# Antibody Fv variants against a staphylococcal CHAP domain-containing protein

Target, a CHAP domain-containing protein from *Staphylococcus*: MKYNTYAKGQCTYYVFDRVKEDHHLISNQWGDAKYWANKAKKQGYTVNENPTKGSILHYPKGKHGHVAYVEQVNNDGSLIVSDMNFRKPYEITTRFVDVYQVDQFNYIHPKSNTDMT

Starting Fv, with heavy and light chains each numbered sequentially: VH: EVQLQESGPSLVKPSQTLSLTCSVTGDSIKKYYWSWIRKFPGNKLEYMGYIKRKGGTYYHPSLKSRISITRDTSKNQYYLQLNSVTTEDTATYYCARNSGGYWGQGTSVTVSS VL: DIVLTQSPATLSVTPGDSVSLSCRASQSITNNLHWYQQKSHESPRLLIKYTQFLESGIPSRFSGSGSGTDFTLSINSVETEDFGMYFCQQSYNDPYTFGGGTKLEIK

Modelled complex:
Amino acid sequence: MKYNTYAKGQCTYYVFDRVKEDHHLISNQWGDAKYWANKAKKQGYTVNENPTKGSILHYPKGKHGHVAYVEQVNNDGSLIVSDMNFRKPYEITTRFVDVYQVDQFNYIHPKSNTDMT
Amino acid sequence: EVQLQESGPSLVKPSQTLSLTCSVTGDSIKKYYWSWIRKFPGNKLEYMGYIKRKGGTYYHPSLKSRISITRDTSKNQYYLQLNSVTTEDTATYYCARNSGGYWGQGTSVTVSS
Amino acid sequence: DIVLTQSPATLSVTPGDSVSLSCRASQSITNNLHWYQQKSHESPRLLIKYTQFLESGIPSRFSGSGSGTDFTLSINSVETEDFGMYFCQQSYNDPYTFGGGTKLEIK
Repeated sequence: MKYNTYAKGQCTYYVFDRVKEDHHLISNQWGDAKYWANKAKKQGYTVNENPTKGSILHYPKGKHGHVAYVEQVNNDGSLIVSDMNFRKPYEITTRFVDVYQVDQFNYIHPKSNTDMT
Repeated sequence: EVQLQESGPSLVKPSQTLSLTCSVTGDSIKKYYWSWIRKFPGNKLEYMGYIKRKGGTYYHPSLKSRISITRDTSKNQYYLQLNSVTTEDTATYYCARNSGGYWGQGTSVTVSS
Repeated sequence: DIVLTQSPATLSVTPGDSVSLSCRASQSITNNLHWYQQKSHESPRLLIKYTQFLESGIPSRFSGSGSGTDFTLSINSVETEDFGMYFCQQSYNDPYTFGGGTKLEIK
């Protein structure tokens, strides 16, 4: 059983909940967003340059980094993502990611929630 | 800034092949999908087809027997070839990047004997 | 082919009016609906992509909404530069298709 330990109002908090709503699993102990890709790799998660619906867009740069949930992969390879604290804490945004920008990020692929609830 | 410019003949005779070039500056054509769209008299738009980032193509089924879209990545250009034209192919032809809203200025093509 | 039906065919308004343009799809296209403006002697200009996302450089008086089969382009307080043709276009399935257009004209 995992509960959300990330700070409310932050991108990590939002993405953890969004992944859980999609019946998938990520750690509640990866810390700041900038660390998520490396922490996920060490725990056997797939991290690559290939976005899929339900994967996590990972941006490691800046003071804390940023994560977003991939809501949709468009036919041309562009994305629609959702995140929190892209502009300000607690604000949820839905954003378009141009196909050129897609290649600038890595994507963390959550594991299926296999507890078969 | 990304810019697209169509070039080619403005007049083509029936049964001939229409050939157009789109010259792209400001970005590499390998990064996006690139389209040909035409506008008929009467303001009807038709999405003719596109070339994908890795060179695969898609064509409108009504044109599939006579259309070809190709590219030359070294010249940063892509091309339209439409065979066996009739007067019903008279239109303004646009090249466009499939995403991001970049269009050429358009080139008017009349098919007439 | 997915048919997009735009209504009305012509909309006559005075600058400052707020208007809505309709686009209906013959089947669900989820949010894969885009809006273009075309003025006389110009290339089409992308306004809205994927139902709701405003293209860079487009004034905030333009907005898009809808899902599935019913979509709306809204212009809040029409300006004189907004008159022209408006087209919807879907990218859900090949072939991509355009609507027949709505002409926005000065009353």

All structures and binding outcomes were computed, and none was measured.

## 1. Light K49E

Light K49E was predicted to fall far below the starting design. Framework Lys49 had packed against target Phe96, and the mutant gave no reliable pose. Shorter, acidic glutamate may have suited that aromatic ring poorly.

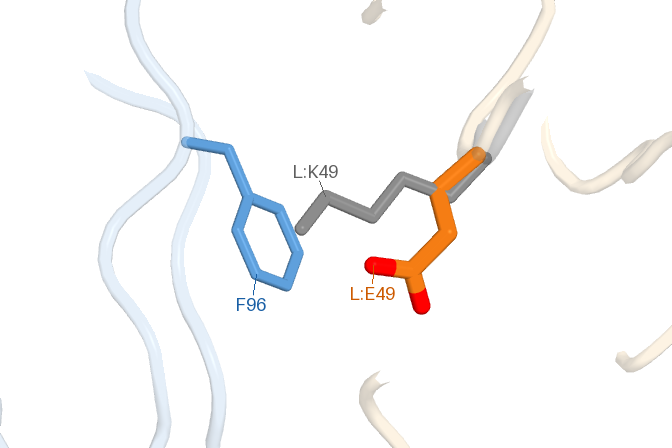
Light K49E overlaid on the earlier pose by target Phe96, with old side chains gray, new ones orange and target residues blue. The close-ups each come from a single predicted structure, whose polar contacts are dashed; the description keeps to bonds found in a majority of the models.

## 2. Heavy Y32T, light N32H

Following heavy Y32T and light N32H, predicted binding strengthened, and both were kept. Heavy Thr32 only grazed target Val99 and Tyr100, where tyrosine had packed, while light residue 32 stayed peripheral. The gain may have arisen nearby: heavy Tyr33 now hydrogen-bonded to the target's Asn75 backbone, and heavy Arg97 packed against target Tyr100.

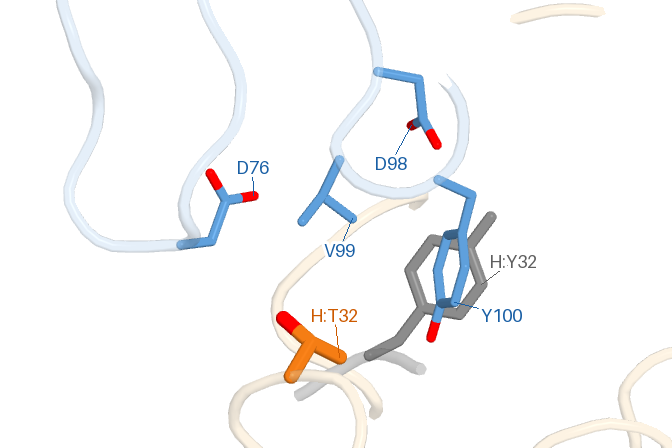
Heavy Y32T with target Asp76, Asp98, Val99 and Tyr100.

## 3. Heavy R97K, light Y50W

With heavy R97K and light Y50W, the binder was expected to bind far less strongly. Arg97 in CDR-H3 had hydrogen-bonded to target Tyr100, and Tyr50 in CDR-L2 had rested on target Asn74, Ile80 and Phe96. No dependable pose emerged to separate their effects.

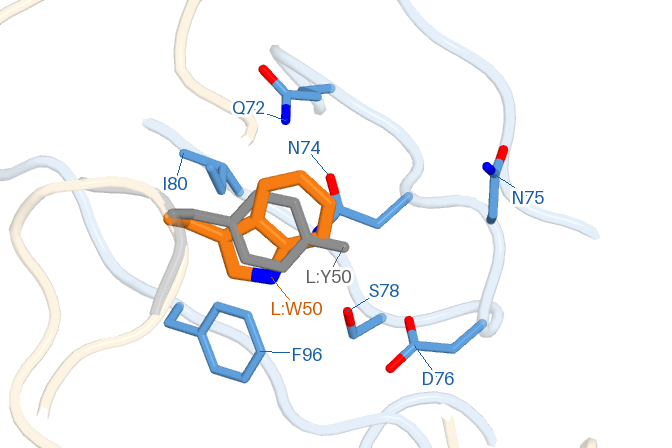
Light Y50W overlaid on the earlier pose near target Asn74, Ile80 and Phe96.

## 4. Heavy D27R

The heavy D27R mutant outperformed the running best in prediction and replaced it. This CDR-H1 position lost its hydrogen bond to target Tyr100 but still packed there. Light Tyr96 released target Asn75, while heavy Thr32 packed against target Val99, and heavy Thr32 and Arg53 gained bonds to the target backbone, perhaps explaining the benefit.

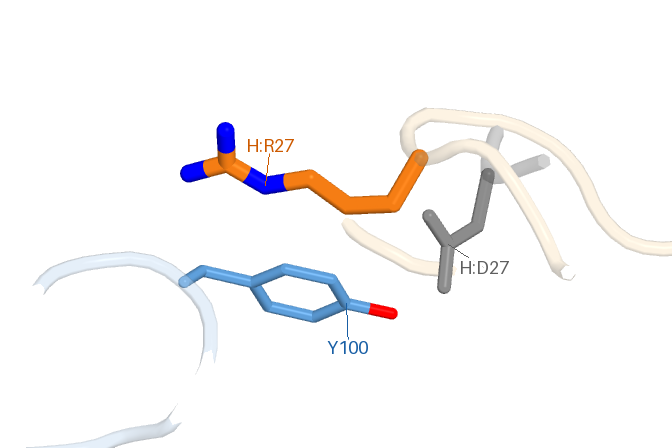
Heavy D27R beside target Tyr100.

## 5. Heavy R97S

Heavy R97S was predicted to destabilize binding. Arginine had formed a salt bridge with target Asp98 and packed against Tyr100. Serine held neither contact, presumably lacking both the reach and the charge.

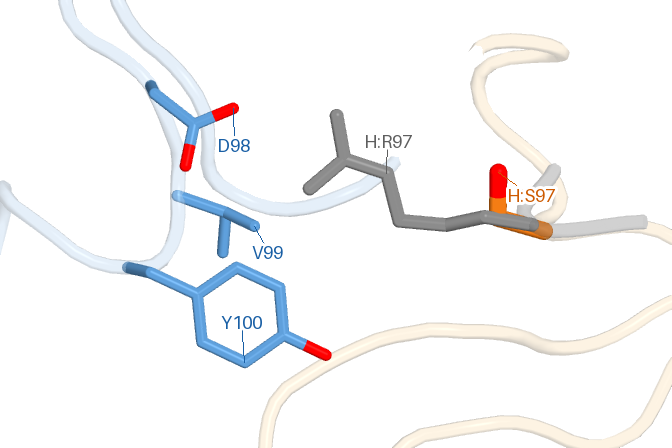
Heavy R97S with target Asp98, Val99 and Tyr100.

## 6. Heavy T32N/R97H

Heavy T32N/R97H scored far below the running best in prediction. Asn32 lost threonine's bond to the target's Asp76 backbone and its packing on Val99. His97, shorter than arginine and mostly neutral, made no lasting contact, so both swaps plausibly contributed.

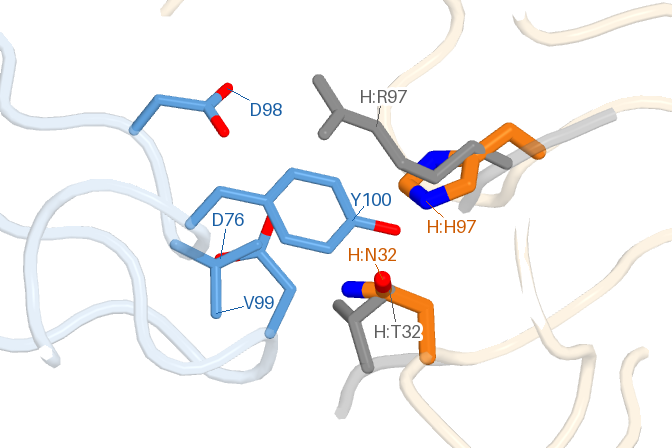
Heavy T32N/R97H with target Asp76, Asp98, Val99 and Tyr100.

## 7. Heavy Y33D/R97M/S99L, light Y50K

After heavy Y33D/R97M/S99L and light Y50K, modelled binding was much weaker, with no trustworthy pose. The swaps removed two contacting rings and the charge paired with target Asp98, and put an acid where heavy Tyr33 had met target Asp76. None could be blamed individually.

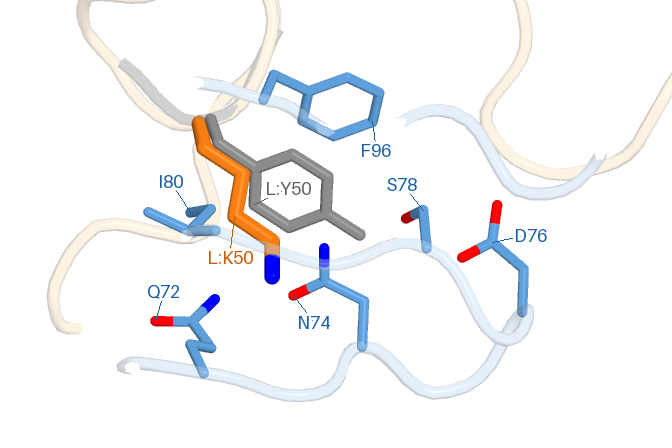
Light Y50K overlaid on the earlier pose near target Asn74, Ile80 and Phe96.

## 8. Light N31L

Given light N31L, the binder was expected to bind far less strongly. Asn31 in CDR-L1 had hydrogen-bonded to target Gln72. Leucine, similar in size but nonpolar, could not, and heavy Arg53 and Arg97 also lost contacts.

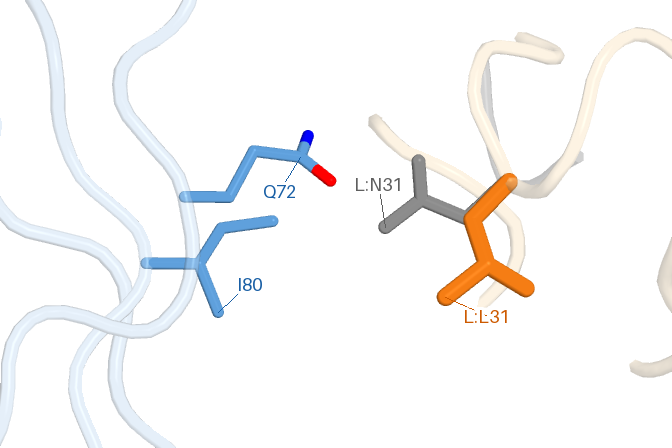
Light N31L with target Gln72 and Ile80.

## 9. Light Y50W

The light Y50W mutant's predicted binding fell far short of the running best. Tryptophan still covered target Asn74, Ile80 and Phe96, although heavy Tyr33 no longer packed against target Asp76. The larger ring may have fitted less well, but the contacts did not explain so large a drop.

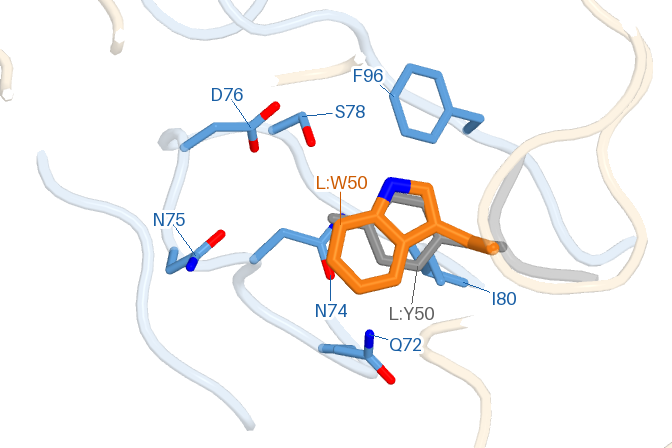
Light Y50W near target Asn74, Ile80 and Phe96.

## 10. Heavy T32K, light F53E

Heavy T32K with light F53E was computed to be strongly destabilizing. The pose changed: heavy Lys32 moved to target Asp103, and light Glu53 only brushed target Tyr59. Phe53 in CDR-L2 had covered target Ile80, Thr94, Arg95 and Phe96, a partly hydrophobic strand surface probably ill suited to a carboxylate.

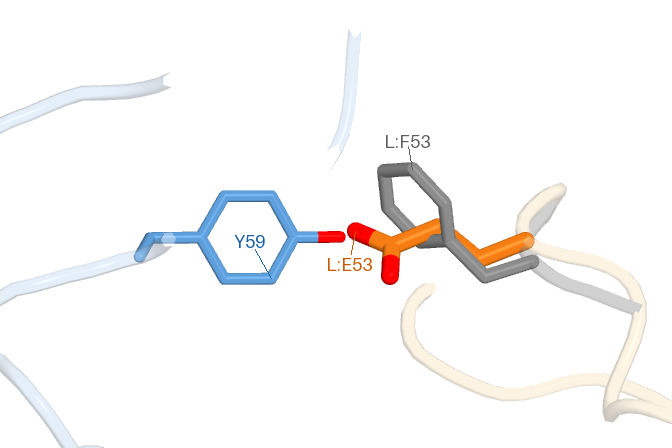
Light F53E near target Tyr59, with the old binder overlaid on the new pose.

## 11. Light F53L

Light F53L was predicted to perform far worse than the running best, and no reliable pose was found. Since leucine is also hydrophobic, the target surface around Ile80 and Phe96 appeared to need phenylalanine's broad, flat ring.

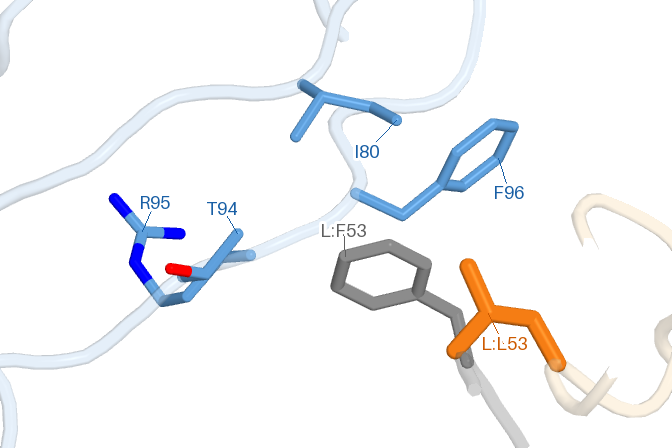
Light F53L with target Ile80, Thr94, Arg95 and Phe96.

## 12. Light N31S

Following light N31S, predicted binding weakened sharply. Serine was polar, yet lost the bond to target Gln72 as leucine had. Together, these mutants suggested that asparagine's length and amide group both mattered.

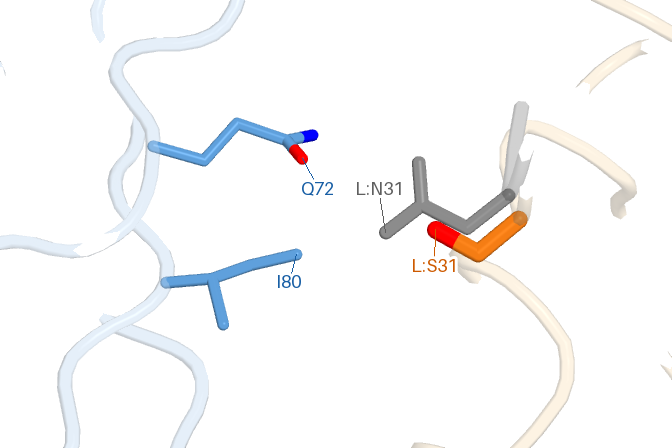
Light N31S with target Gln72 and Ile80.

## 13. Heavy R27N/S28W, light H32F/F53Y

With heavy R27N/S28W and light H32F/F53Y, much weaker binding was expected. Heavy Asn27 and Trp28 contacted target Tyr100, and light Phe32 stayed peripheral. However, light Tyr53 gave up target Arg95 and Phe96, and heavy Tyr33 lost target Asn75 and Asp76. The added hydroxyl may have displaced the ring, though it was not tested alone.

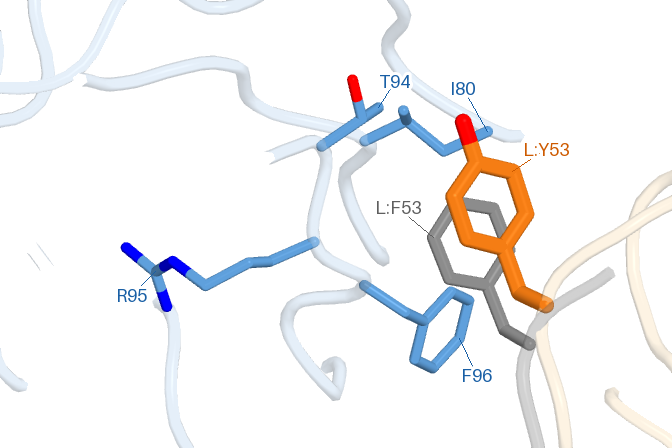
Light F53Y with target Ile80, Thr94, Arg95 and Phe96.

## 14. Heavy S99L, light K49R

The mutant combining heavy S99L and light K49R underperformed the running best in prediction. Light Arg49 still packed against target Phe96, and heavy Leu99, like serine, only skimmed target Asp76. Heavy Thr32 and Arg53 lost bonds to the target backbone, hinting at a small shift.

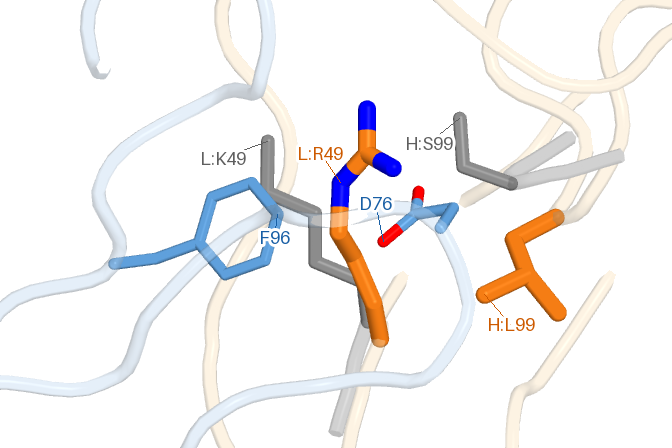
Light K49R and heavy S99L with target Phe96 and Asp76.

## 15. Heavy R27D/T32F/Y33S, light Q52K

Heavy R27D/T32F/Y33S with light Q52K was predicted to destabilize binding severely. Heavy Phe32 packed against target Val99 and Tyr100, but heavy Asp27 made little contact, and heavy Ser33 and light Lys52 none that persisted. Aromatic packing apparently could not offset the losses, which included bonds to the target's Asn75 and Asp76 backbone.

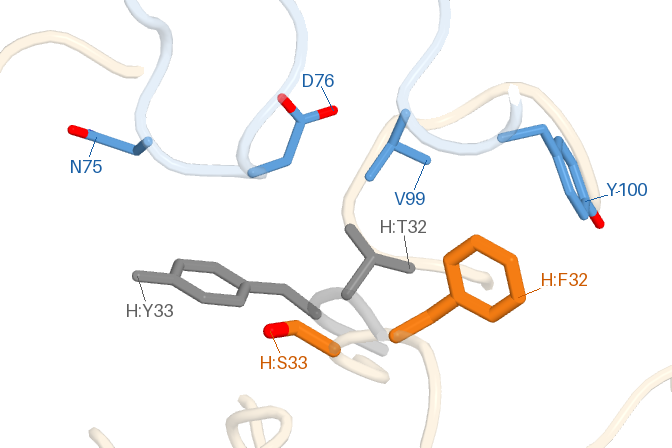
Heavy T32F/Y33S with target Asn75, Asp76, Val99 and Tyr100.

## 16. Heavy R27N/S28A/S99A, light Y50F

Heavy R27N/S28A/S99A with light Y50F ranked below the running best in prediction. Light Phe50 kept tyrosine's packing partners, heavy Asn27 and Ala28 contacted target Tyr100, and heavy Ala99 packed against target Asp76 as heavy Tyr33 withdrew. These contacts offered no clear explanation.

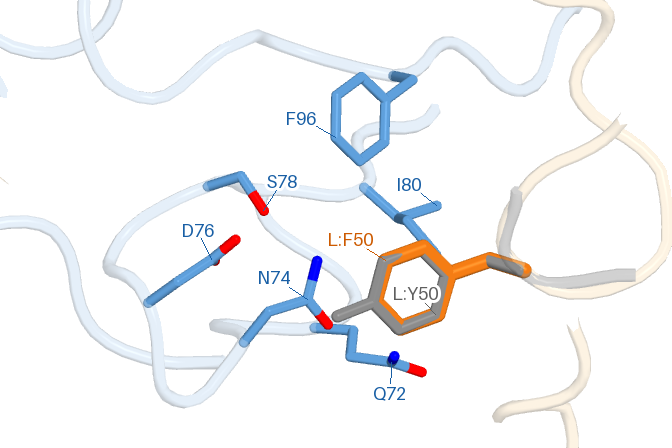
Light Y50F near target Asn74, Ile80 and Phe96.

## 17. Heavy S28T/K31D/Y33N/R53K

After heavy S28T/K31D/Y33N/R53K, modelled binding was stronger, and all four were carried forward. Asn33 kept the bond to the target's Asn75 backbone without tyrosine's packing. Asp31 lost lysine's salt bridge to target Asp103, and Thr28 and Lys53 made no stable contact. Meanwhile, heavy Tyr50 and light Tyr96 gained bonds to target Asn75, and heavy Val2 packed against target Tyr100. Smaller side chains may have allowed this, but no swap was isolated.

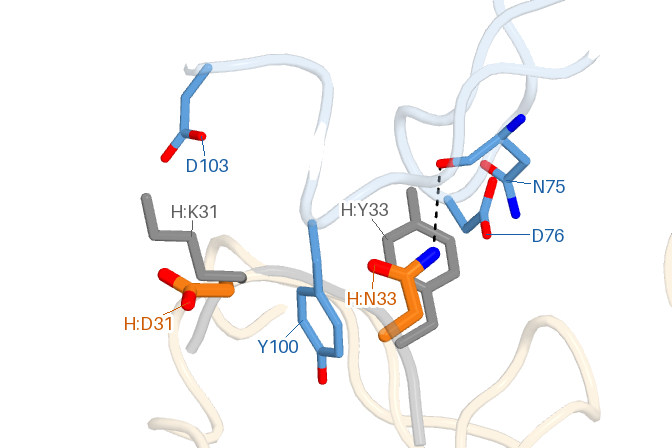
Heavy K31D/Y33N with target Asn75, Asp76, Tyr100 and Asp103.

## 18. Heavy N33L/R97L/S99Y, light F53L

With heavy N33L/R97L/S99Y and light F53L, binding was expected to be far weaker, and no dependable pose emerged. Leucines replaced the polar partners of target Asn75 and Asp98 and the ring against target Phe96. The last of these swaps had already been costly alone.

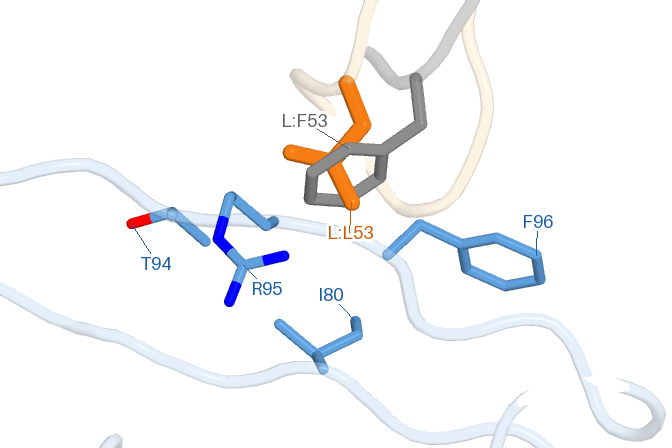
Light F53L with target Ile80, Thr94, Arg95 and Phe96.

## What the predictions favored

The best design was mutant 17, carrying heavy D27R/S28T/K31D/Y32T/Y33N/R53K and light N32H. Its interface was confidently modelled, and its predicted binding far exceeded that of the starting design.

Final sequence: VH: EVQLQESGPSLVKPSQTLSLTCSVTGRTIKDTNWSWIRKFPGNKLEYMGYIKKKGGTYYHPSLKSRISITRDTSKNQYYLQLNSVTTEDTATYYCARNSGGYWGQGTSVTVSS VL: DIVLTQSPATLSVTPGDSVSLSCRASQSITNHLHWYQQKSHESPRLLIKYTQFLESGIPSRFSGSGSGTDFTLSINSVETEDFGMYFCQQSYNDPYTFGGGTKLEIK

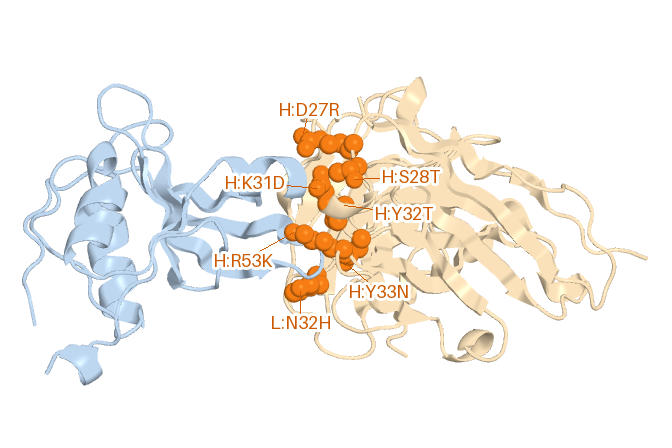
The final complex, with the target pale blue, the binder pale orange and changed side chains as orange spheres.

On the target's strands, the predictions favored light Lys49, Tyr50 and Phe53 packed around Phe96, with both rings also covering Ile80. They also favored an amide at light 31 to meet target Gln72.

At the target's Asn75–Asp76 loop, they favored hydrogen bonding from compact heavy Thr32 and Asn33, supported by heavy Tyr50 and light Tyr96. Long, positive heavy Arg97 paired with target Asp98 and joined heavy Arg27 and Val2 against the helical Tyr100.

The clearest swaps to avoid, each unfavorable alone, were glutamate at light 49, tryptophan at light 50, leucine at light 53, leucine or serine at light 31, and serine at heavy 97. Even chemically similar replacements could be costly, so the predictions favored preserving the shape as well as the character of these side chains.